# Mutating an antibody against a YCII-related protein

The target is a YCII-related domain-containing protein from Actinomycetota.

Target sequence: MYAVILDYIRPLDEIDAALADHVTWLDAQYAAGTFLASGRREPRVGGMIIAADVSRDVLDAALAGDPFAVRSLATHTVYEFHPSKWADGVDERLRERMS

Starting antibody Fv, with each chain numbered sequentially: VH: EVQLVQSGAEVKKPGASVKVSCKASGYFSDDDFIYWVRQAPGQGLEWIGEIYVYSGYTNFNEKFKSRATLTVDTSTSTAYLELSSLRSEDTAVYYCARRNMRDYWGQGTLVTVSS VL: DIQMTQSPSSLSASVGDRVTITCKASQNINVLPAWFQQKPGKAPKGLIRSASTLESGVPSRFSGSGSGTDFTLTISSLQPEDFATYYCQQLFKTPQTFGQGTKVEIK

Folding the sequences together gives this model.
Amino acid sequence: MYAVILDYIRPLDEIDAALADHVTWLDAQYAAGTFLASGRREPRVGGMIIAADVSRDVLDAALAGDPFAVRSLATHTVYEFHPSKWADGVDERLRERMS
Amino acid sequence: EVQLVQSGAEVKKPGASVKVSCKASGYFSDDDFIYWVRQAPGQGLEWIGEIYVYSGYTNFNEKFKSRATLTVDTSTSTAYLELSSLRSEDTAVYYCARRNMRDYWGQGTLVTVSS
Amino acid sequence: DIQMTQSPSSLSASVGDRVTITCKASQNINVLPAWFQQKPGKAPKGLIRSASTLESGVPSRFSGSGSGTDFTLTISSLQPEDFATYYCQQLFKTPQTFGQGTKVEIK
Repeated sequence: MYAVILDYIRPLDEIDAALADHVTWLDAQYAAGTFLASGRREPRVGGMIIAADVSRDVLDAALAGDPFAVRSLATHTVYEFHPSKWADGVDERLRERMS
Repeated sequence: EVQLVQSGAEVKKPGASVKVSCKASGYFSDDDFIYWVRQAPGQGLEWIGEIYVYSGYTNFNEKFKSRATLTVDTSTSTAYLELSSLRSEDTAVYYCARRNMRDYWGQGTLVTVSS
Repeated sequence: DIQMTQSPSSLSASVGDRVTITCKASQNINVLPAWFQQKPGKAPKGLIRSASTLESGVPSRFSGSGSGTDFTLTISSLQPEDFATYYCQQLFKTPQTFGQGTKVEIK
């Protein structure tokens, strides 16, 4: 699995101007099963994406299409991790969502 | 189920303004976009603009940018479109829509602009 | 702005026919367009969103495909309730423009 940290490198009004396009891109990745969760960071200096256990090449191809990256509004930092523990019921909720 | 209920039909004279309301049956989410589309009689759909509920930032079709204002009142779960300097060609049904994983549409508001 | 051009503007078909509606973008888009159905006096209804995924409750006879600039909505076996106007909408870049519509009429 991956955690992708987005760091904004432009003012928030430029981020918001592109946000609908970014969300359209996110929706495509959710439909493809590449992303599991995403959201704004608090304080609002960027975002985070939790990606499924896909190949790094698949992840990098998906991230290259992000309007925030394409328009130089944010940077992506990728951390790969291998989950070894889950809270009770988390795995069941993921299966229900995926079915 | 999410419902969007719009204000009633309006008749306006050229040069006037109109303000259409769009109330959600629940609360708007921070992640919501509320967007507006119009349809002139016998014509297709025309995207007017959108508002990002979290920040209030608006994007517009250039055609409407100087005359349209979008607002959201989160305390009443109501979005508004105001269109000024009305012309006869602004006669249309105006729709609000809430964009999330799926789109939810209001029932439409007929705005008639006539002398 | 990205323009979406639908063809045909109208068509006549019989129940059971395979119907194909095309939508052409004025530039390459790397996100599939959405498709909507509209019946007279009603708000548009979403059929297809993200990557040809059917909206909930939409019959499997509807399918979307395409890439680059050329996109297609297909109805594999037209039913009486499918006589309506169909719109594509590009979601790649704001402003999120619609095609001009395709009216599907009973023959």

All structures and binding effects here are computed rather than measured, and they may be mistaken.

## 1. Heavy D30N/N100P

Given heavy D30N/N100P, the model would expect greatly diminished binding. In the starting design, heavy D30 in CDR-H1 forms a salt bridge with target R40, while heavy N100 in CDR-H3 grazes target D27. The mutant cannot be placed reliably on the target. Asparagine removes the bridge's negative charge and proline restricts the loop backbone, so either could be responsible. The starting design remains the current lead.

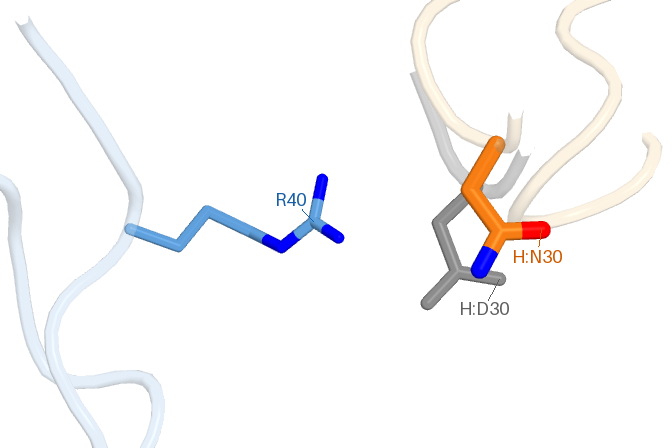
Heavy D30N near target R40, with the old side chain in gray, the new one in orange and target residues in blue. In every panel, a dashed line is a polar contact in that particular model; the text counts only contacts that most of the models share.

## 2. Heavy Y54V/light T94I

The affinity of the heavy Y54V/light T94I mutant probably sinks far below that of the current lead. Heavy Y54 in CDR-H2 lies against target R40 and R44, and light T94 in CDR-L3 hydrogen-bonds to target D21 through both backbone and side chain. Valine lacks the broad ring that suits arginine, and isoleucine has no hydroxyl. Either loss might explain why no dependable complex emerges, and both mutations are dropped.

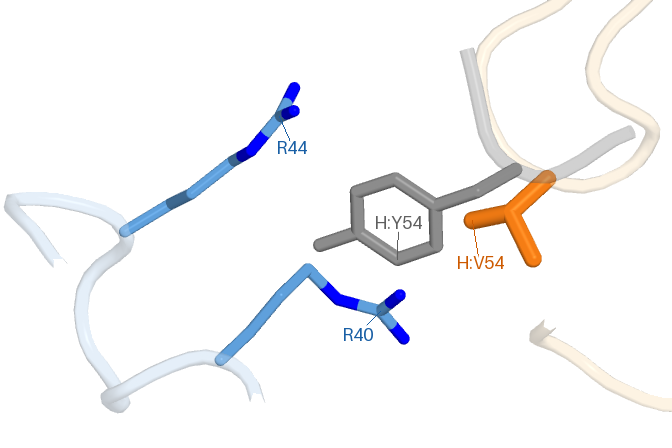
Heavy Y54V laid onto the earlier design's pose, with target R40 and R44.

## 3. Heavy D31E

With heavy D31E, predicted binding weakens sharply. Heavy D31 also forms a salt bridge with target R40, and the mutant's position on the target is uncertain. Glutamate keeps the charge but adds a methylene group, which suggests that reach or loop geometry matters here. Aspartate stays.

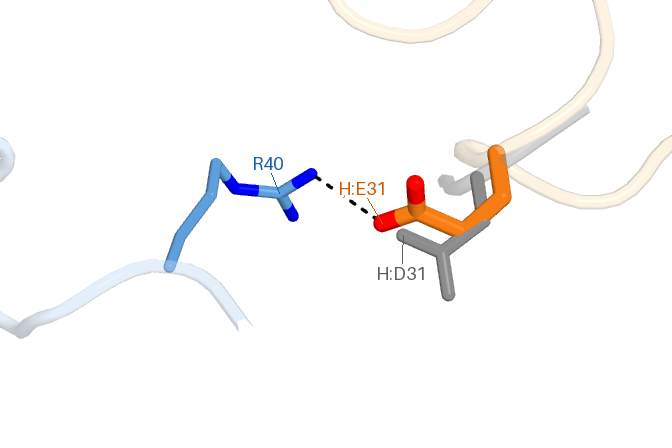
Heavy D31E beside target R40.

## 4. Light L32Q/Q96W

Light L32Q/Q96W is predicted to be highly unfavorable for binding. Light L32 in CDR-L1 has no consistent contact, and light Q96 in CDR-L3 only brushes target A20 and T24. The mutant yields no trustworthy arrangement, which these faint contacts do not explain. The current lead is unchanged.

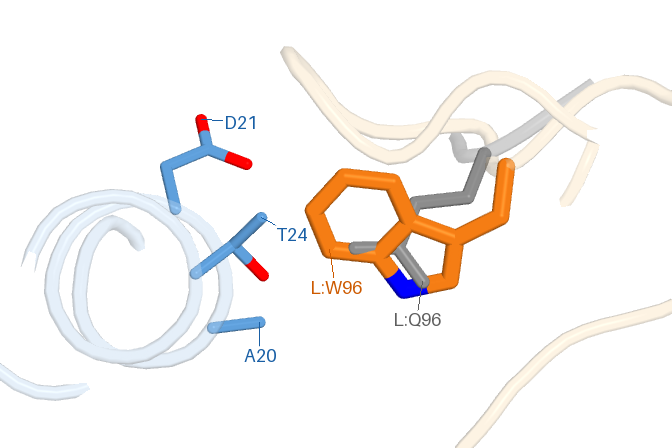
Light Q96W with target A20, D21 and T24.

## 5. Heavy F33L/S55K

Heavy F33L/S55K is expected to weaken binding severely. Heavy F33 in CDR-H1 covers target L19 and A20, and heavy S55 in CDR-H2 hydrogen-bonds to target D16. The mutant's binding mode is unresolved. Leucine may cover the nonpolar patch less well, or lysine, despite complementing the aspartate's charge, may be too long for the site. Neither is kept.

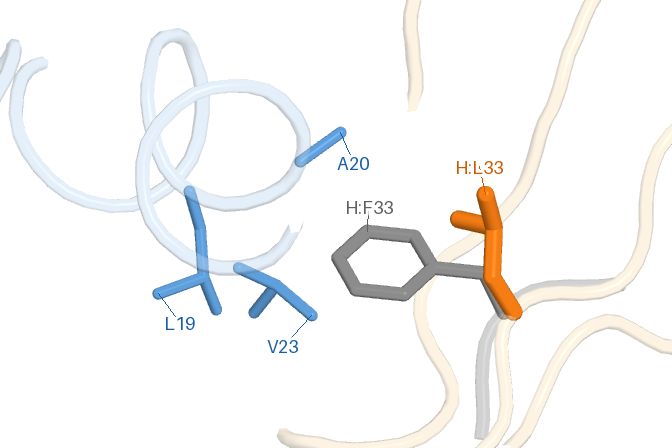
Heavy F33L laid onto the earlier design's pose, with target L19, A20 and V23.

## 6. Light K93Y

The modelled grip of the light K93Y mutant loosens greatly. Light K93 in CDR-L3 makes only glancing contact with target D21 and R71, yet with tyrosine the antibody cannot be positioned with any certainty. The contacts offer no clear cause, and the starting design remains the current lead.

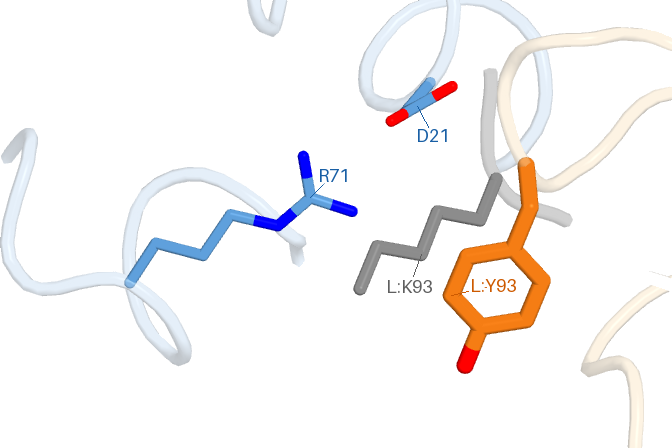
Light K93Y near target D21 and R71.

## 7. Light L32Q/L91Q

Given light L32Q/L91Q, the model would expect improved binding. Light Q91 in CDR-L3 rests against target T24 and hydrogen-bonds to it through the backbone, just as leucine did. Light position 32 still makes no persistent contact. The contacts therefore leave the gain unexplained, although glutamines may suit these partly polar surroundings. L32Q also appeared in mutant 4, so its effect may depend on its partner. This mutant becomes the current lead.

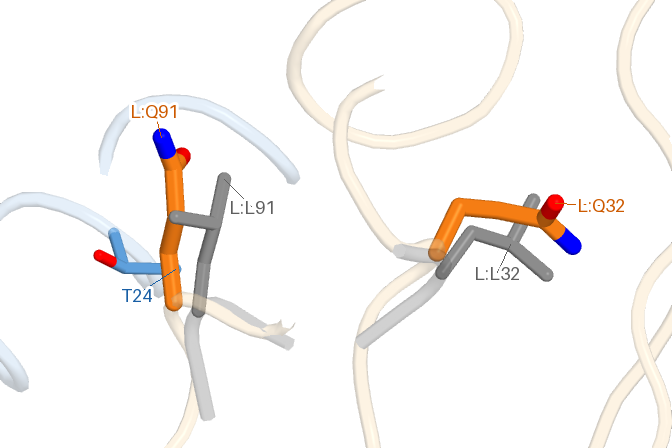
Light L91Q and L32Q with target T24.

## 8. Light P33L/K93Y/Q96W

The affinity of the light P33L/K93Y/Q96W mutant probably rises above that of the current lead. Light Y93 now leans on target R71, which lysine scarcely reached. Light W96, replacing a glutamine with no stable contact, covers target A20 and T24 and hydrogen-bonds to D21. Tryptophan suits such a site because it combines a broad nonpolar face with an NH donor. Light position 33 in CDR-L1 has no lasting contact before or after.

The neighbors adjust too. Light Q32 gains hydrogen bonds to target T24 and the D21 backbone, and heavy R99 trades a hydrogen bond to target T24 for a salt bridge with D27. Light V31 leaves target T24, and heavy N59 loses its bond to the target A17 backbone.

K93Y and Q96W both appeared in poorly scoring mutants earlier, so context seems to matter, perhaps through light Q91 or L33. No single mutation can be credited, and all three enter the current lead.

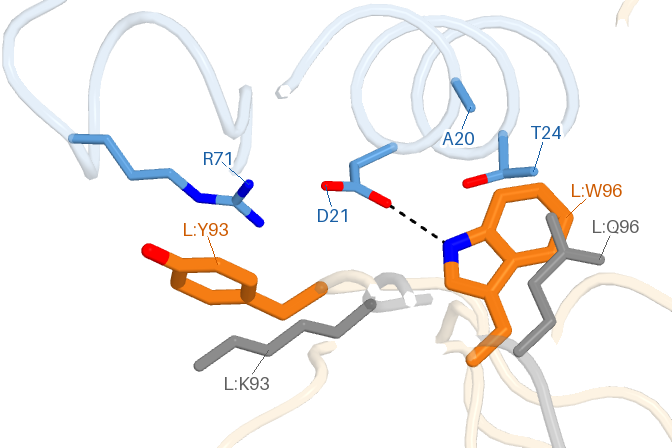
Light Q96W and K93Y with target A20, D21, T24 and R71.

## 9. Heavy F33I/light S50K/W96I

With heavy F33I and light S50K/W96I, predicted binding weakens drastically. No credible complex is found. The isoleucines remove the rings flanking target A20, along with light W96's hydrogen bond to target D21. Lysine puts a long, charged side chain where light S50 in CDR-L2 meets target A28. Any of these could hurt, and none is carried forward.

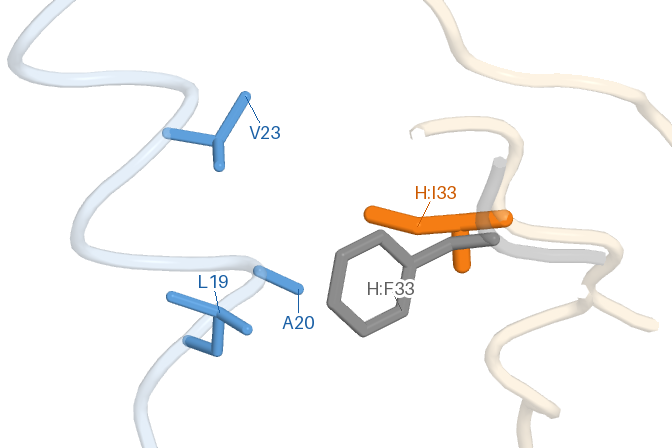
Heavy F33I laid onto the earlier design's pose, with target L19, A20 and V23.

## 10. Heavy Y54R/light F92N/Y93R

Heavy Y54R with light F92N/Y93R is computed to be very unfavorable for binding. In the current lead, heavy Y54 meets target R40 and R44, and light Y93 meets target R71. Light F92 in CDR-L3 sits against target P67 and hydrogen-bonds to R71 through its backbone. The mutant's placement is unreliable, plausibly because arginines now face arginines, or because asparagine covers proline poorly. All three are discarded.

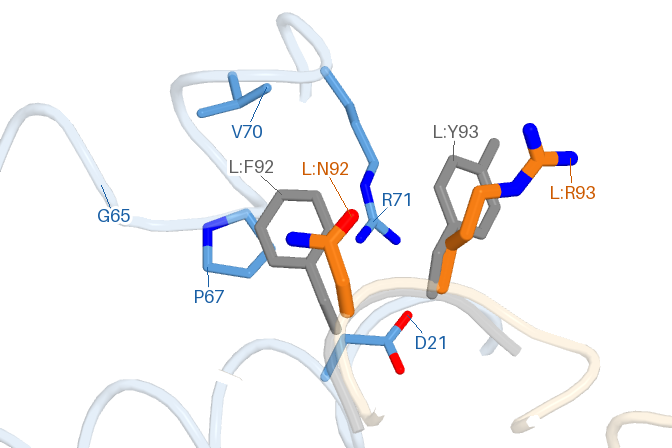
Light F92N and Y93R laid onto the earlier design's pose, with target D21, G65, P67, V70 and R71.

## 11. Heavy R99Q/light F92E

Heavy R99Q/light F92E is expected to weaken binding greatly. Glutamine cannot reproduce the salt bridge from heavy R99 in CDR-H3 to target D27, and glutamate puts a charge where light F92 meets nonpolar target P67. Either may be why the model finds no convincing fit. The current lead stands.

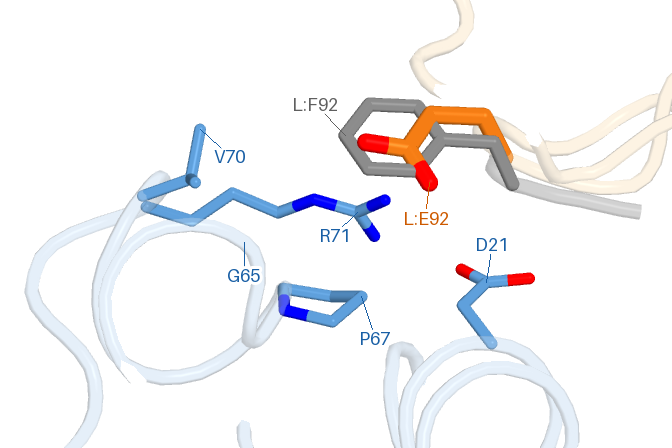
Light F92E laid onto the earlier design's pose, with target D21, G65, P67, V70 and R71.

## 12. Heavy Y57H/light Y93F

The predicted grip of the heavy Y57H/light Y93F mutant tightens. Heavy H57 in CDR-H2 keeps tyrosine's packing against target D13, D16 and A17 and adds a hydrogen bond to the D13 backbone. Nearby, heavy N59 packs against target A17 and regains its bond to that backbone. Light F93 still meets target R71, so the hydroxyl appears dispensable. The smaller histidine may fit the helical surface better, though its effect is not isolated. Both mutations join the current lead.

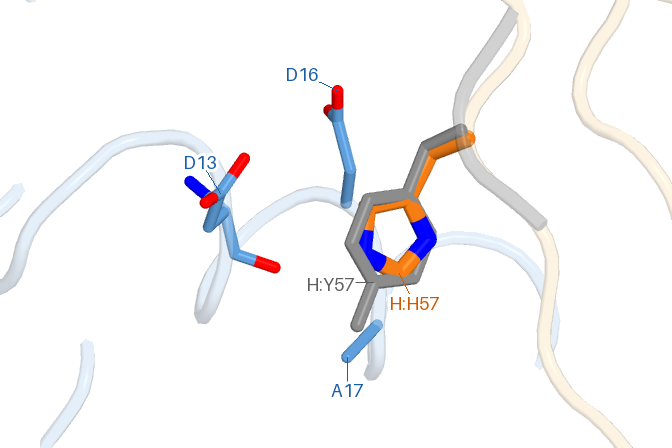
Heavy Y57H with target D13, D16 and A17.

## 13. Heavy F33Y/light F93L

Given heavy F33Y/light F93L, the model would expect diminished binding. Heavy Y33 still covers target L19 and A20 and adds a hydrogen bond to the A20 backbone, while light L93 still touches target R71. The contacts alone do not explain the decline. Burying a hydroxyl may cost more than its bond returns, or leucine may match arginine less well than a flat ring. Both phenylalanines stay.

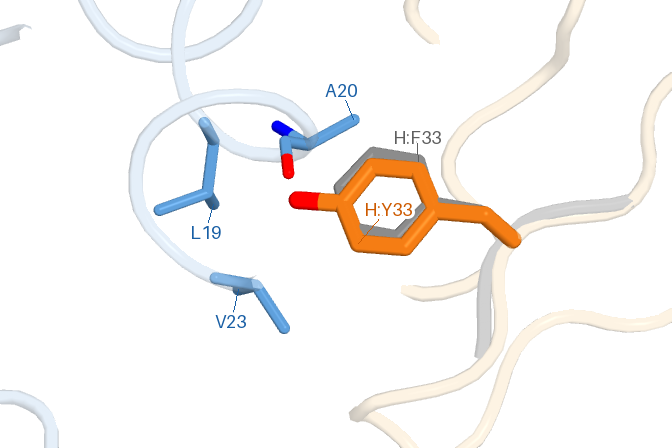
Heavy F33Y with target L19, A20 and V23.

## 14. Heavy E50G

The affinity of the heavy E50G mutant probably climbs above that of the current lead. Heavy E50 in CDR-H2 only skims target A17 and A20, and glycine makes no regular contact. Around it, heavy Y52 gives up its packing against target D16 and hydrogen bond to R40, and settles against A20. Heavy S55 gains packing against target D16 and heavy R99 against T24, while heavy F33 leaves target L19.

Removing a poorly partnered charge beside the target's alanines may allow a closer fit. This mutation is tested alone, so the gain belongs to it, and it enters the current lead.

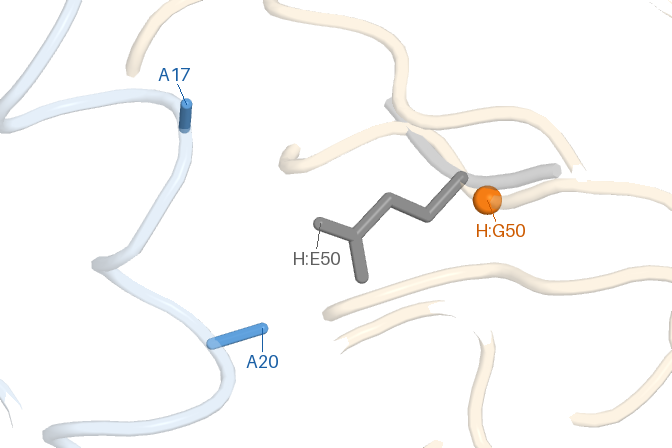
Heavy E50G near target A17 and A20.

## 15. Heavy S55H/light S50W

With heavy S55H/light S50W, predicted binding weakens markedly. Heavy H55 keeps serine's contact with target D16 and adds a hydrogen bond to its backbone. Light W50 spreads from target A28 onto D27 and A31. However, heavy R99 loses its salt bridge with target D27 and its packing against T24, and light Q32 loses its bond to the target D21 backbone. Added bulk at the edges may disrupt more valuable central contacts. Neither mutation is kept.

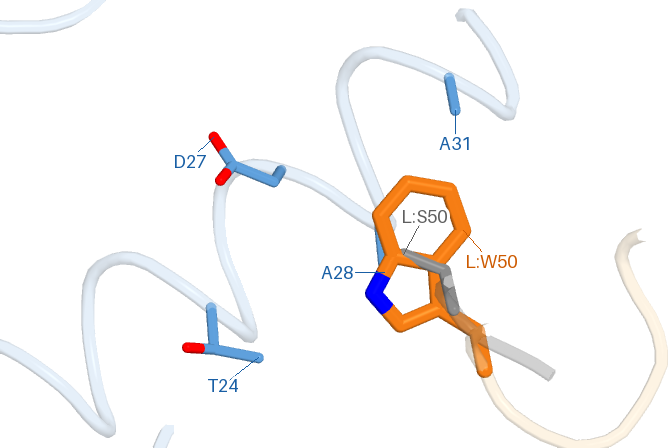
Light S50W with target T24, D27, A28 and A31.

## What the predictions favor

The best design is mutant 14, predicted to bind far better than the start, with a confidently modelled interface. Relative to the start, it carries heavy E50G/Y57H and light L32Q/P33L/L91Q/K93F/Q96W.

Final sequence: VH: EVQLVQSGAEVKKPGASVKVSCKASGYFSDDDFIYWVRQAPGQGLEWIGGIYVYSGHTNFNEKFKSRATLTVDTSTSTAYLELSSLRSEDTAVYYCARRNMRDYWGQGTLVTVSS VL: DIQMTQSPSSLSASVGDRVTITCKASQNINVQLAWFQQKPGKAPKGLIRSASTLESGVPSRFSGSGSGTDFTLTISSLQPEDFATYYCQQQFFTPWTFGQGTKVEIK

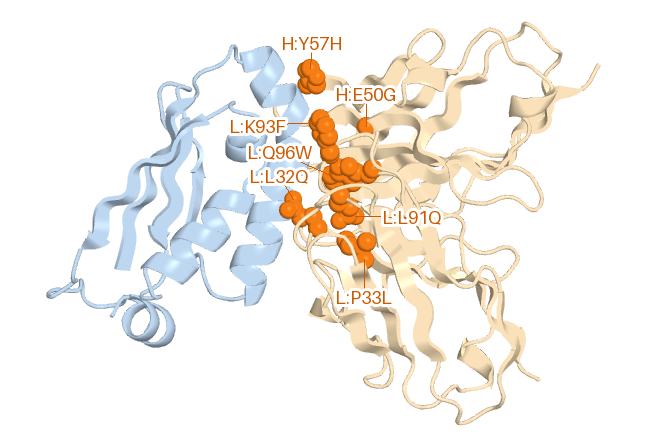
The whole final complex, with the target in pale blue, the antibody in pale orange and side chains that differ from the start as orange spheres.

The interface centers on the target's helical surface from D16 to A28. The predictions favor aromatic rings around target L19 and A20, supplied by heavy F33, heavy Y52 and light W96. Target D21 and T24 take hydrogen bonds from light Q32 and W96 and the backbones of light Q91 and T94, while target D27 pairs with positively charged heavy R99. Compact polar residues, heavy S55, H57 and N59, suit target D16 and A17.

At the flanks, the model favors rings: heavy Y54 against target R40 and R44, and light F92 and F93 against target P67, V70 and R71. Heavy D31 is worth retaining, since glutamate fares badly in the starting design, although its salt bridge is not among the final contacts.

The predictions argue against glutamate at heavy 50. More tentatively, since these mutations come in combinations, they discourage long or bulky side chains at heavy 55 and light 50, positive charges facing the target's arginines, and loss of the interface rings. Added contacts that come at the expense of those to target D21, T24 and D27 appear to be a poor trade.